Minibinder design against a post-transcriptional regulator

The target is a post-transcriptional regulator from Halobacillus dabanensis.

Target sequence: MDRNTLAYYLEDLWSKGFKLSDEDVQFIYFGKNSTNATEWKTIIALRMTLKIQKSFDPSFFISVLEYVSSPHIKQKRQAYEAIESRLSIAETTNH

Starting binder: NITFEEFIKAMSEKELKRRRKLLKRKIKRFEKSKDESGPAIKLYKILKRMLKFVEEAIEEKEKQ

Here is the predicted structure of the unmutated complex.
Amino acid sequence: MDRNTLAYYLEDLWSKGFKLSDEDVQFIYFGKNSTNATEWKTIIALRMTLKIQKSFDPSFFISVLEYVSSPHIKQKRQAYEAIESRLSIAETTNH
Amino acid sequence: NITFEEFIKAMSEKELKRRRKLLKRKIKRFEKSKDESGPAIKLYKILKRMLKFVEEAIEEKEKQ
Repeated sequence: MDRNTLAYYLEDLWSKGFKLSDEDVQFIYFGKNSTNATEWKTIIALRMTLKIQKSFDPSFFISVLEYVSSPHIKQKRQAYEAIESRLSIAETTNH
Repeated sequence: NITFEEFIKAMSEKELKRRRKLLKRKIKRFEKSKDESGPAIKLYKILKRMLKFVEEAIEEKEKQ
């Protein structure tokens, strides 16, 4: 369930001890607007970036954001499955 | 740790060719805008790197 806006999600991260810099926050909003992404797709891209990279990596964030911004992805479950599928392919290909 | 390059190169050949076309169009639009703000420059550099990796992946698949 997408219970919040991007702003709320960022505040939630801060409350849990994960504070993004002002520069990173500015870039996240810029990237969202440039891709014409929805709030919830932006949140998923950010969440997955932090999960995989353990920090905010702008390049990885943009690649995920553009991937999930495809119009055929209409549900949070679809977005997570799509990202996880590509991660699985990347893992096996680098073997 | 799956890298930015690895994530991009995991696309199918069909998806890579579609992405190449979209990236070239977006980069051209960016260059015409002449937006020189910090975030815009950062995004532009990222898109150029994405295009490089996409083109490398396509070339590699076409050698098969």

All structures and outcomes here are computed predictions, and none has been tested by experiment.

1. R19V removes an arginine in the binder's second helix that forms a salt bridge with target Glu66. The mutant shows better predicted binding than the starting design and becomes the parent, the best design so far, on which further mutations are made and judged. Val19 has no stable contact with the target, but binder Met11 shifts from target Arg86 to target Tyr67, which also gains a hydrogen bond from binder Glu15. The benefit is probably indirect, and the bridge may be dispensable because binder Lys26 already pairs with the same glutamate.

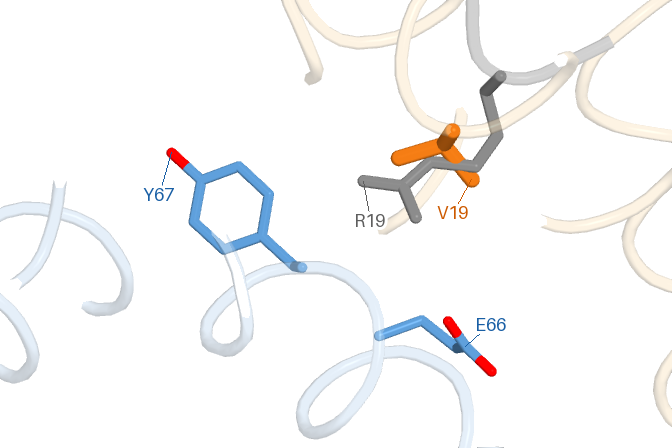
R19V near target Glu66 and Tyr67, with the old side chain in gray, the new one in orange and target residues in blue. In every panel, a dashed line is a polar contact in that particular model; some don't hold up in repeat predictions, and the text doesn't count them.

2. T3F+F30S changes Thr3, which grazes target Phe60 from the binder's opening loop, and Phe30 in the second helix, which rests against the target's own Phe30. The pair greatly weakens predicted affinity and is dropped. The mutant cannot be placed reliably on the target. Losing the contact between aromatic rings is a plausible cause, though added bulk at position 3 may also matter.

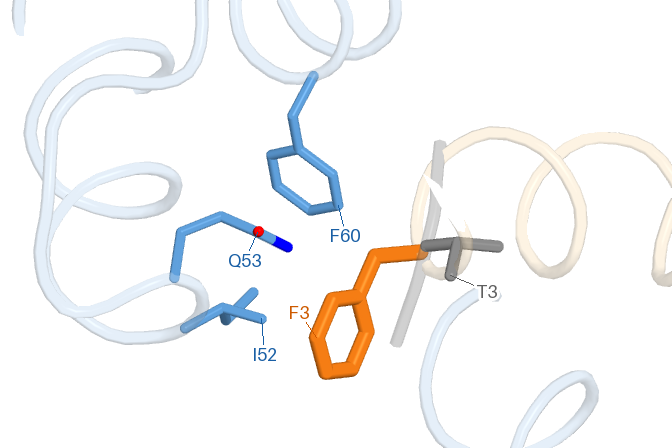
T3F with target Ile52, Gln53 and Phe60.

3. E6D+P39K shortens Glu6 in the first helix, which touches target Asn94 and hydrogen-bonds to His95, and replaces Pro39 in the third, which lies against target Gln26 and Phe30. Placed in the parent, the pair shifts predicted binding unfavorably and is not kept. Both new residues retain the packing, but the hydrogen bond disappears, as does the salt bridge from binder Lys42 to target Glu23. These lost polar contacts may account for the decline.

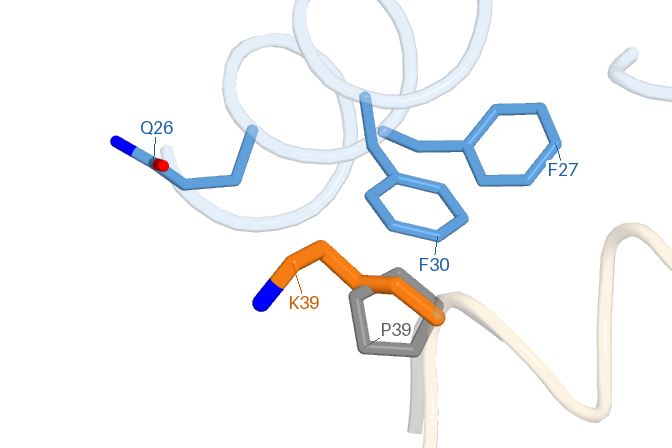
P39K with target Gln26, Phe27 and Phe30.

4. E15K+L23I alters the second helix, where Glu15 hydrogen-bonds to target Tyr67 and forms a salt bridge with target Arg86, and Leu23 leans on target Glu66. The mutant shows far poorer predicted binding, so the parent stays. No dependable binding arrangement emerges. Lysine would bring positive charge toward the arginine, making repulsion a likely contributor, although the effect of Ile23 cannot be separated out.

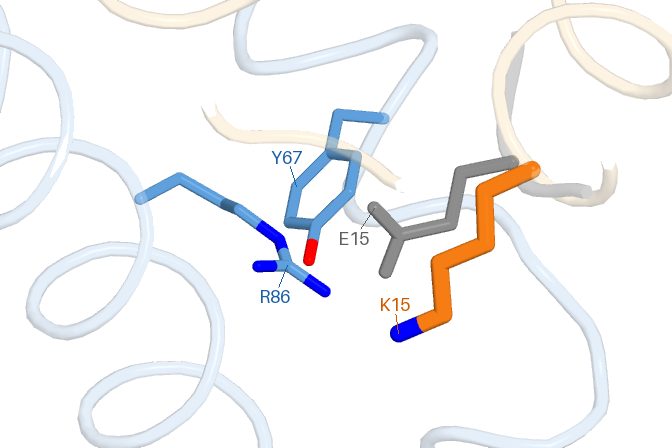
E15K overlaid on the parent's pose, with target Tyr67 and Arg86.

5. N1Y+R18W replaces the terminal Asn1, which brushes target Ile52, Gln53 and His95, and the second helix's Arg18, which skims target Glu66, Tyr67 and Ser70. The pair weakens predicted affinity and is set aside. Tyr1 remains only loosely in touch, while Trp18 settles against target Ser70 and Pro71. Binder Met50 loses contact with target Ile62, so new packing at the rim may come at a cost nearer the center.

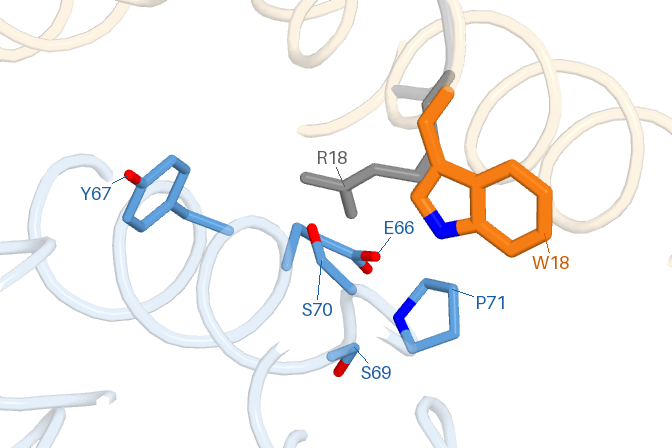
R18W with target Glu66, Tyr67, Ser70 and Pro71.

6. K42E+I46L changes neighbors on the third helix. Both touch target Phe27 and Pro58; Lys42 also pairs with target Glu23, and Ile46 reaches target Ser59 and Ile62. In the parent, these mutations shift predicted binding sharply for the worse and are discarded. The mutant's position on the target is uncertain. Glu42 would face another acid and probably be repelled, and leucine's different branching may also fit less well.

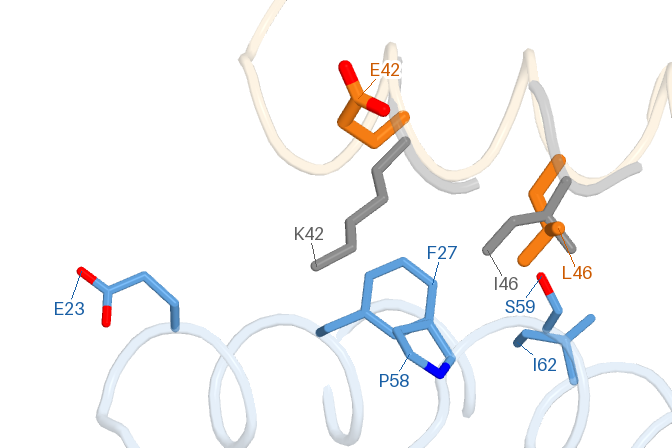
K42E+I46L with target Glu23, Phe27, Pro58, Ser59 and Ile62.

7. F7V shrinks a first-helix phenylalanine that nestles among target Ser63, Val64, Tyr67, Arg86 and Leu87. The mutant shows much poorer predicted binding, and the parent stands. No trustworthy placement is found. Because this mutation comes alone, the loss can be assigned to position 7, where valine is probably too small to fill the space the ring occupies between target helices.

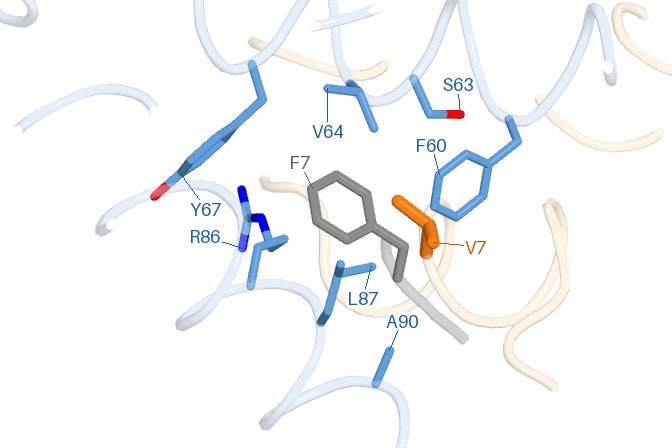
F7V among target Phe60, Ser63, Val64, Tyr67, Arg86 and Leu87.

8. P39L replaces the third-helix proline that sits against target Gln26 and Phe30. It leaves predicted affinity about as it is, and the parent keeps proline. Leu39 preserves those contacts and adds target Phe27. Extra hydrophobic surface at this edge seems to earn little, and proline itself appears not to be essential.

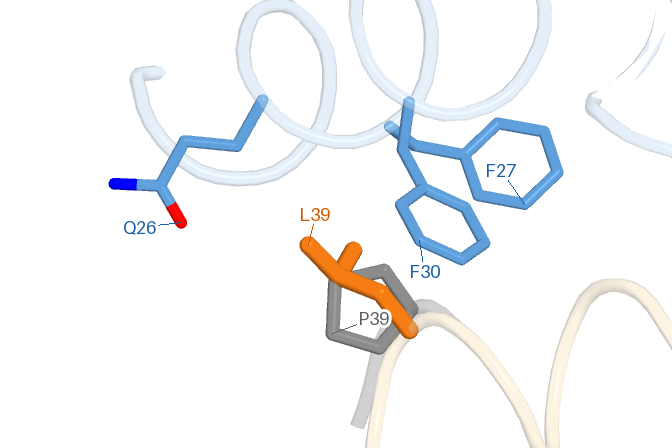
P39L with target Gln26, Phe27 and Phe30.

9. I8D+A10G alters the first helix at Ile8, which touches target Ser63, and Ala10, which fits against target Arg86, Ile89 and Ala90. Introduced into the parent, the pair causes a large unfavorable shift in predicted binding and is dropped. The new contacts cannot be read with confidence. Aspartate may put a charge where water is scarce, while glycine removes a packing methyl group and tends to loosen helices; either could be responsible.

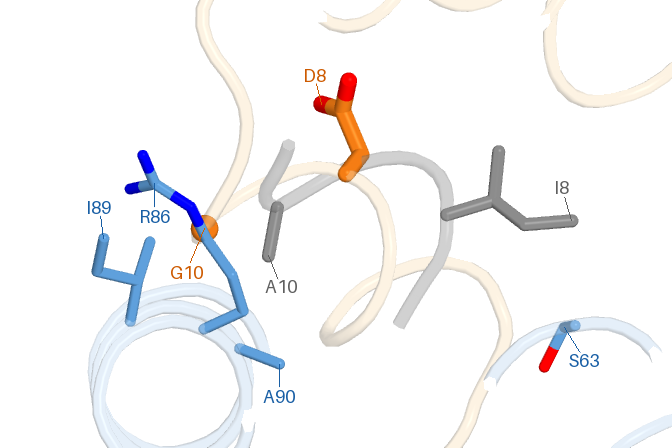
I8D+A10G overlaid on the parent's pose, with target Ser63, Arg86, Ile89 and Ala90.

10. K26R+F53Y changes Lys26 in the second helix, a salt-bridge partner of target Glu66, and Phe53 in the third, which has no lasting target contact. The mutant shows better predicted binding and becomes the parent. Arg26 keeps the bridge and also reaches target Thr35, lying against it and hydrogen-bonding to its backbone. Tyr53 stays out of the interface. Arginine's broad guanidinium group can serve several partners at once, which makes it the likelier contributor, but neither mutation is tested alone.

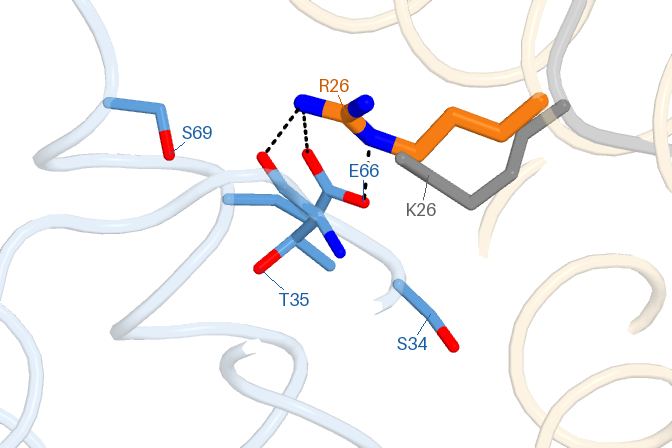
K26R with target Ser34, Thr35, Glu66 and Ser69.

11. I8Y puts an aromatic ring in place of the first-helix isoleucine beside target Ser63. It greatly weakens predicted affinity and is not kept. Tyr8 still touches that serine, but binder Phe4 no longer does, and binder Met50 loses target Glu66. The ring may disturb nearby packing, though these modest changes do not fully explain so large a loss.

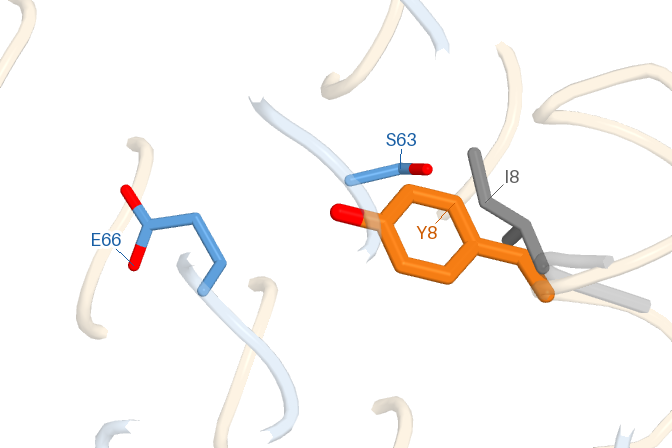
I8Y with target Ser63 and Glu66.

12. I2Q+F4L changes Ile2 in the opening loop and Phe4 in the first helix. Ile2 lies against target Leu87, Ala90 and Glu91, with its backbone hydrogen-bonded to target Gln53, while Phe4 covers target Ser59 and Ser63. Placed in the parent, the pair shifts predicted binding steeply downward and is discarded. Gln2 holds no stable contact, Leu4 keeps only target Ser59, and binder Glu6 and Ala10 also lose packing. A polar residue at position 2 may release a hydrophobic anchor, although Leu4 could share the blame.

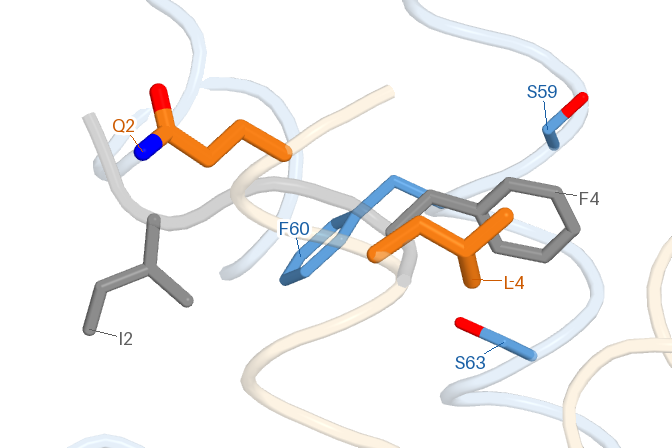
I2Q+F4L with target Ser59, Phe60 and Ser63, the parent overlaid on the mutant's pose.

13. A40I+L43E changes the third helix where Ala40 meets target Phe30 and Leu43 sits among target Phe27, Phe30 and Ile62. The mutant shows far poorer predicted binding, leaving the parent in place. It adopts no convincing position on the target. Burying glutamate in this hydrophobic patch is probably costly, and isoleucine may also crowd the space that alanine fits.

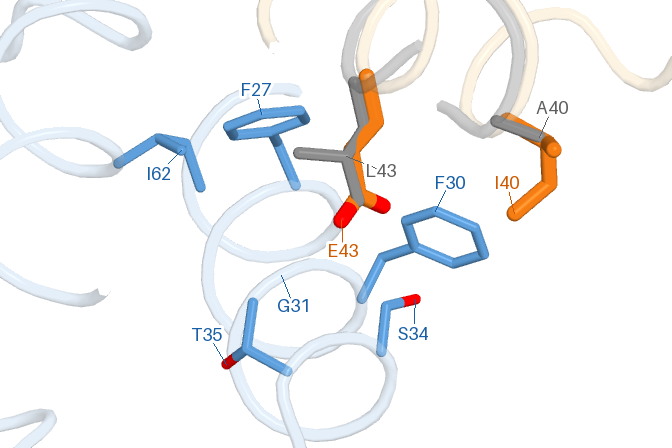
A40I+L43E overlaid on the parent's pose, with target Phe27, Phe30, Thr35 and Ile62.

14. F4A+L47F removes the first-helix ring lying on target Ser59 and Ser63, and enlarges Leu47 in the third helix, which only just reaches target Ile62 and Glu66. The pair improves predicted affinity, and this mutant becomes the parent. Ala4 retains target Ser59, Phe47 rests against target Thr35 and Ile62, and binder Arg18 gains a hydrogen bond to target Ser69. Phe47 plausibly fills space that leucine leaves open. The credit cannot be divided, but a ring at position 4 appears unnecessary in this setting.

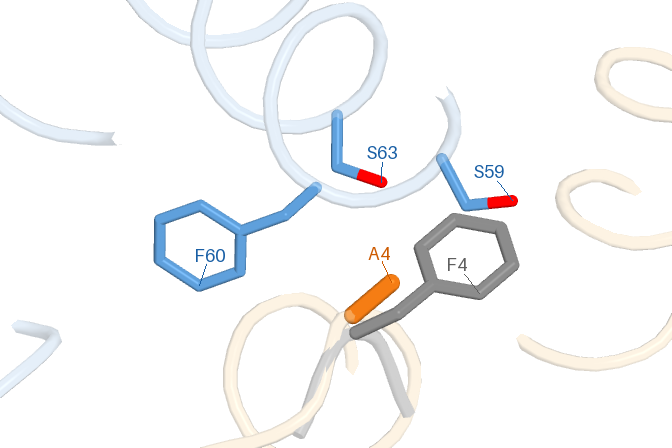
F4A with target Ser59, Phe60 and Ser63.

15. I2P+K42W replaces the loop isoleucine lying on target Leu87, Ala90 and Glu91, and the third-helix lysine paired with target Glu23. In the parent, the pair shifts predicted binding very unfavorably and is dropped. Pro2 keeps the backbone hydrogen bond to target Gln53, but its packing shrinks to target Ala90. Trp42 touches target Phe27 and Pro58, as lysine does, but cannot form the salt bridge. Both the reduced packing and the missing charge pair may contribute.

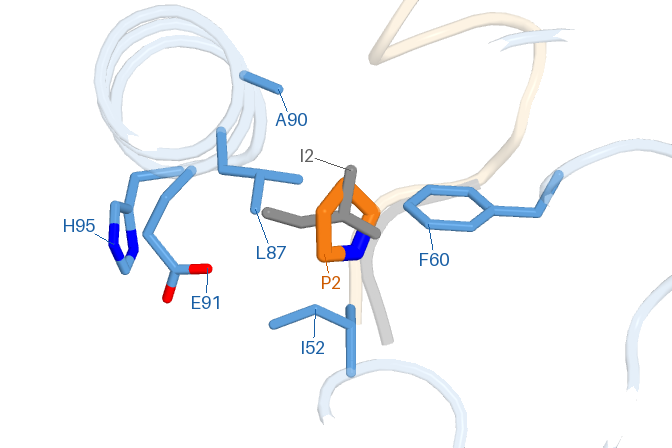
I2P with target Ile52, Phe60, Leu87, Ala90 and Glu91.

16. I2F+E15L enlarges the same loop isoleucine beside target Leu87, Ala90 and Glu91, and removes the second-helix carboxylate that links target Tyr67 and Arg86. The mutant shows much poorer predicted binding and is not kept. Its placement is too uncertain to assign contacts. Leucine can supply neither the hydrogen bond nor the salt bridge, and phenylalanine may be a poor shape for the site at position 2.

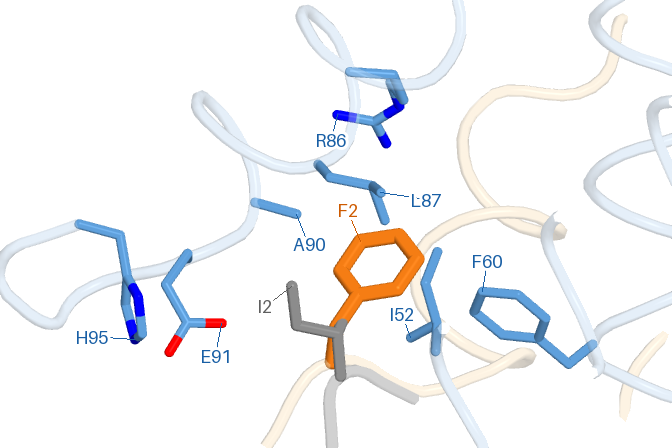
I2F with target Ile52, Phe60, Leu87, Ala90 and Glu91.

17. E15V changes only the glutamate that engages target Tyr67 and Arg86. It weakens predicted affinity, so the parent is retained. Val15 still touches the tyrosine but makes neither polar interaction, and binder Arg18 loses its hydrogen bond to target Ser69. Together with the mutants carrying lysine or leucine here, this suggests that the carboxylate matters beyond simple packing.

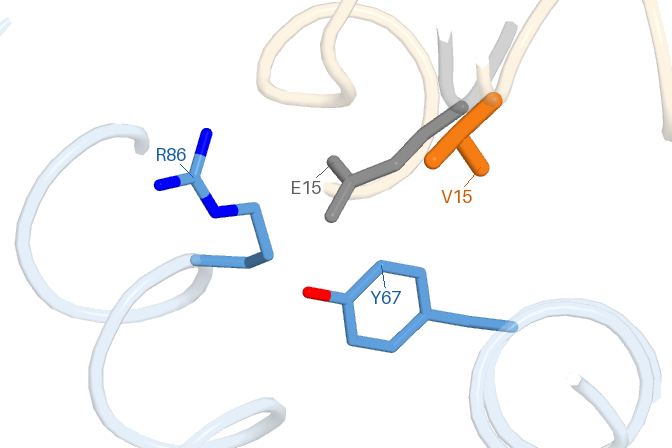
E15V with target Tyr67 and Arg86.

The best design is mutant 14, which carries F4A+R19V+K26R+L47F+F53Y relative to the start. It is predicted to bind far better than the starting design, and its interface is modelled with confidence.

Final binder: NITAEEFIKAMSEKELKRVRKLLKRRIKRFEKSKDESGPAIKLYKIFKRMLKYVEEAIEEKEKQ

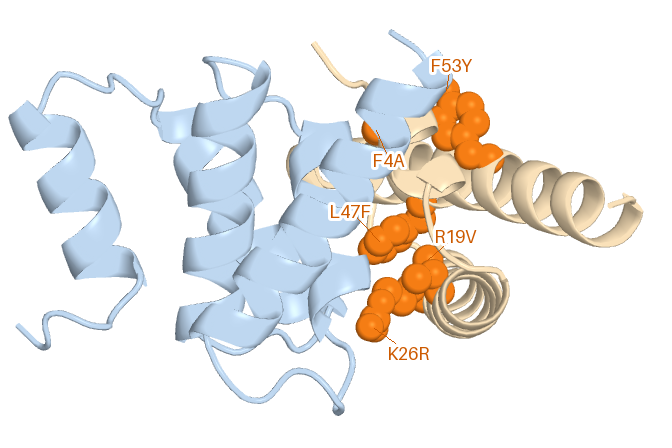
The final complex, with the target in pale blue, the binder in pale orange and side chains that differ from the start as orange spheres.

The predictions favor a binder that covers two largely hydrophobic areas of this target. At one, binder Phe7 supplies a large ring among target Val64, Tyr67, Arg86 and Leu87, supported by a branched aliphatic Ile2 and a small Ala10 near target Ala90. At the other, binder Leu43, Ile46 and Phe47 present sizable nonpolar side chains to the surface formed by target Phe27, Phe30, Thr35 and Ile62, with binder Phe30 and Ala40 alongside.

Around these areas, the predictions favor complementary charges: an acid at binder position 15 for target Arg86 and Tyr67, arginine at 26 for target Glu66 and the Thr35 backbone, and lysine at 42 for target Glu23. There is more freedom at binder position 39, which accepts proline or leucine, at 19, which needs no salt bridge, and at 4, where alanine serves in the company of Phe47.

The clearest changes to avoid, each tested alone, are shrinking binder Phe7, enlarging Ile8 to tyrosine and removing the carboxylate of Glu15. Paired mutations also argue, with less certainty about the cause, against replacing binder Ile2, giving up the positive charge at 42 or the ring at 30, placing acids at 8 or 43, and putting glycine at 10.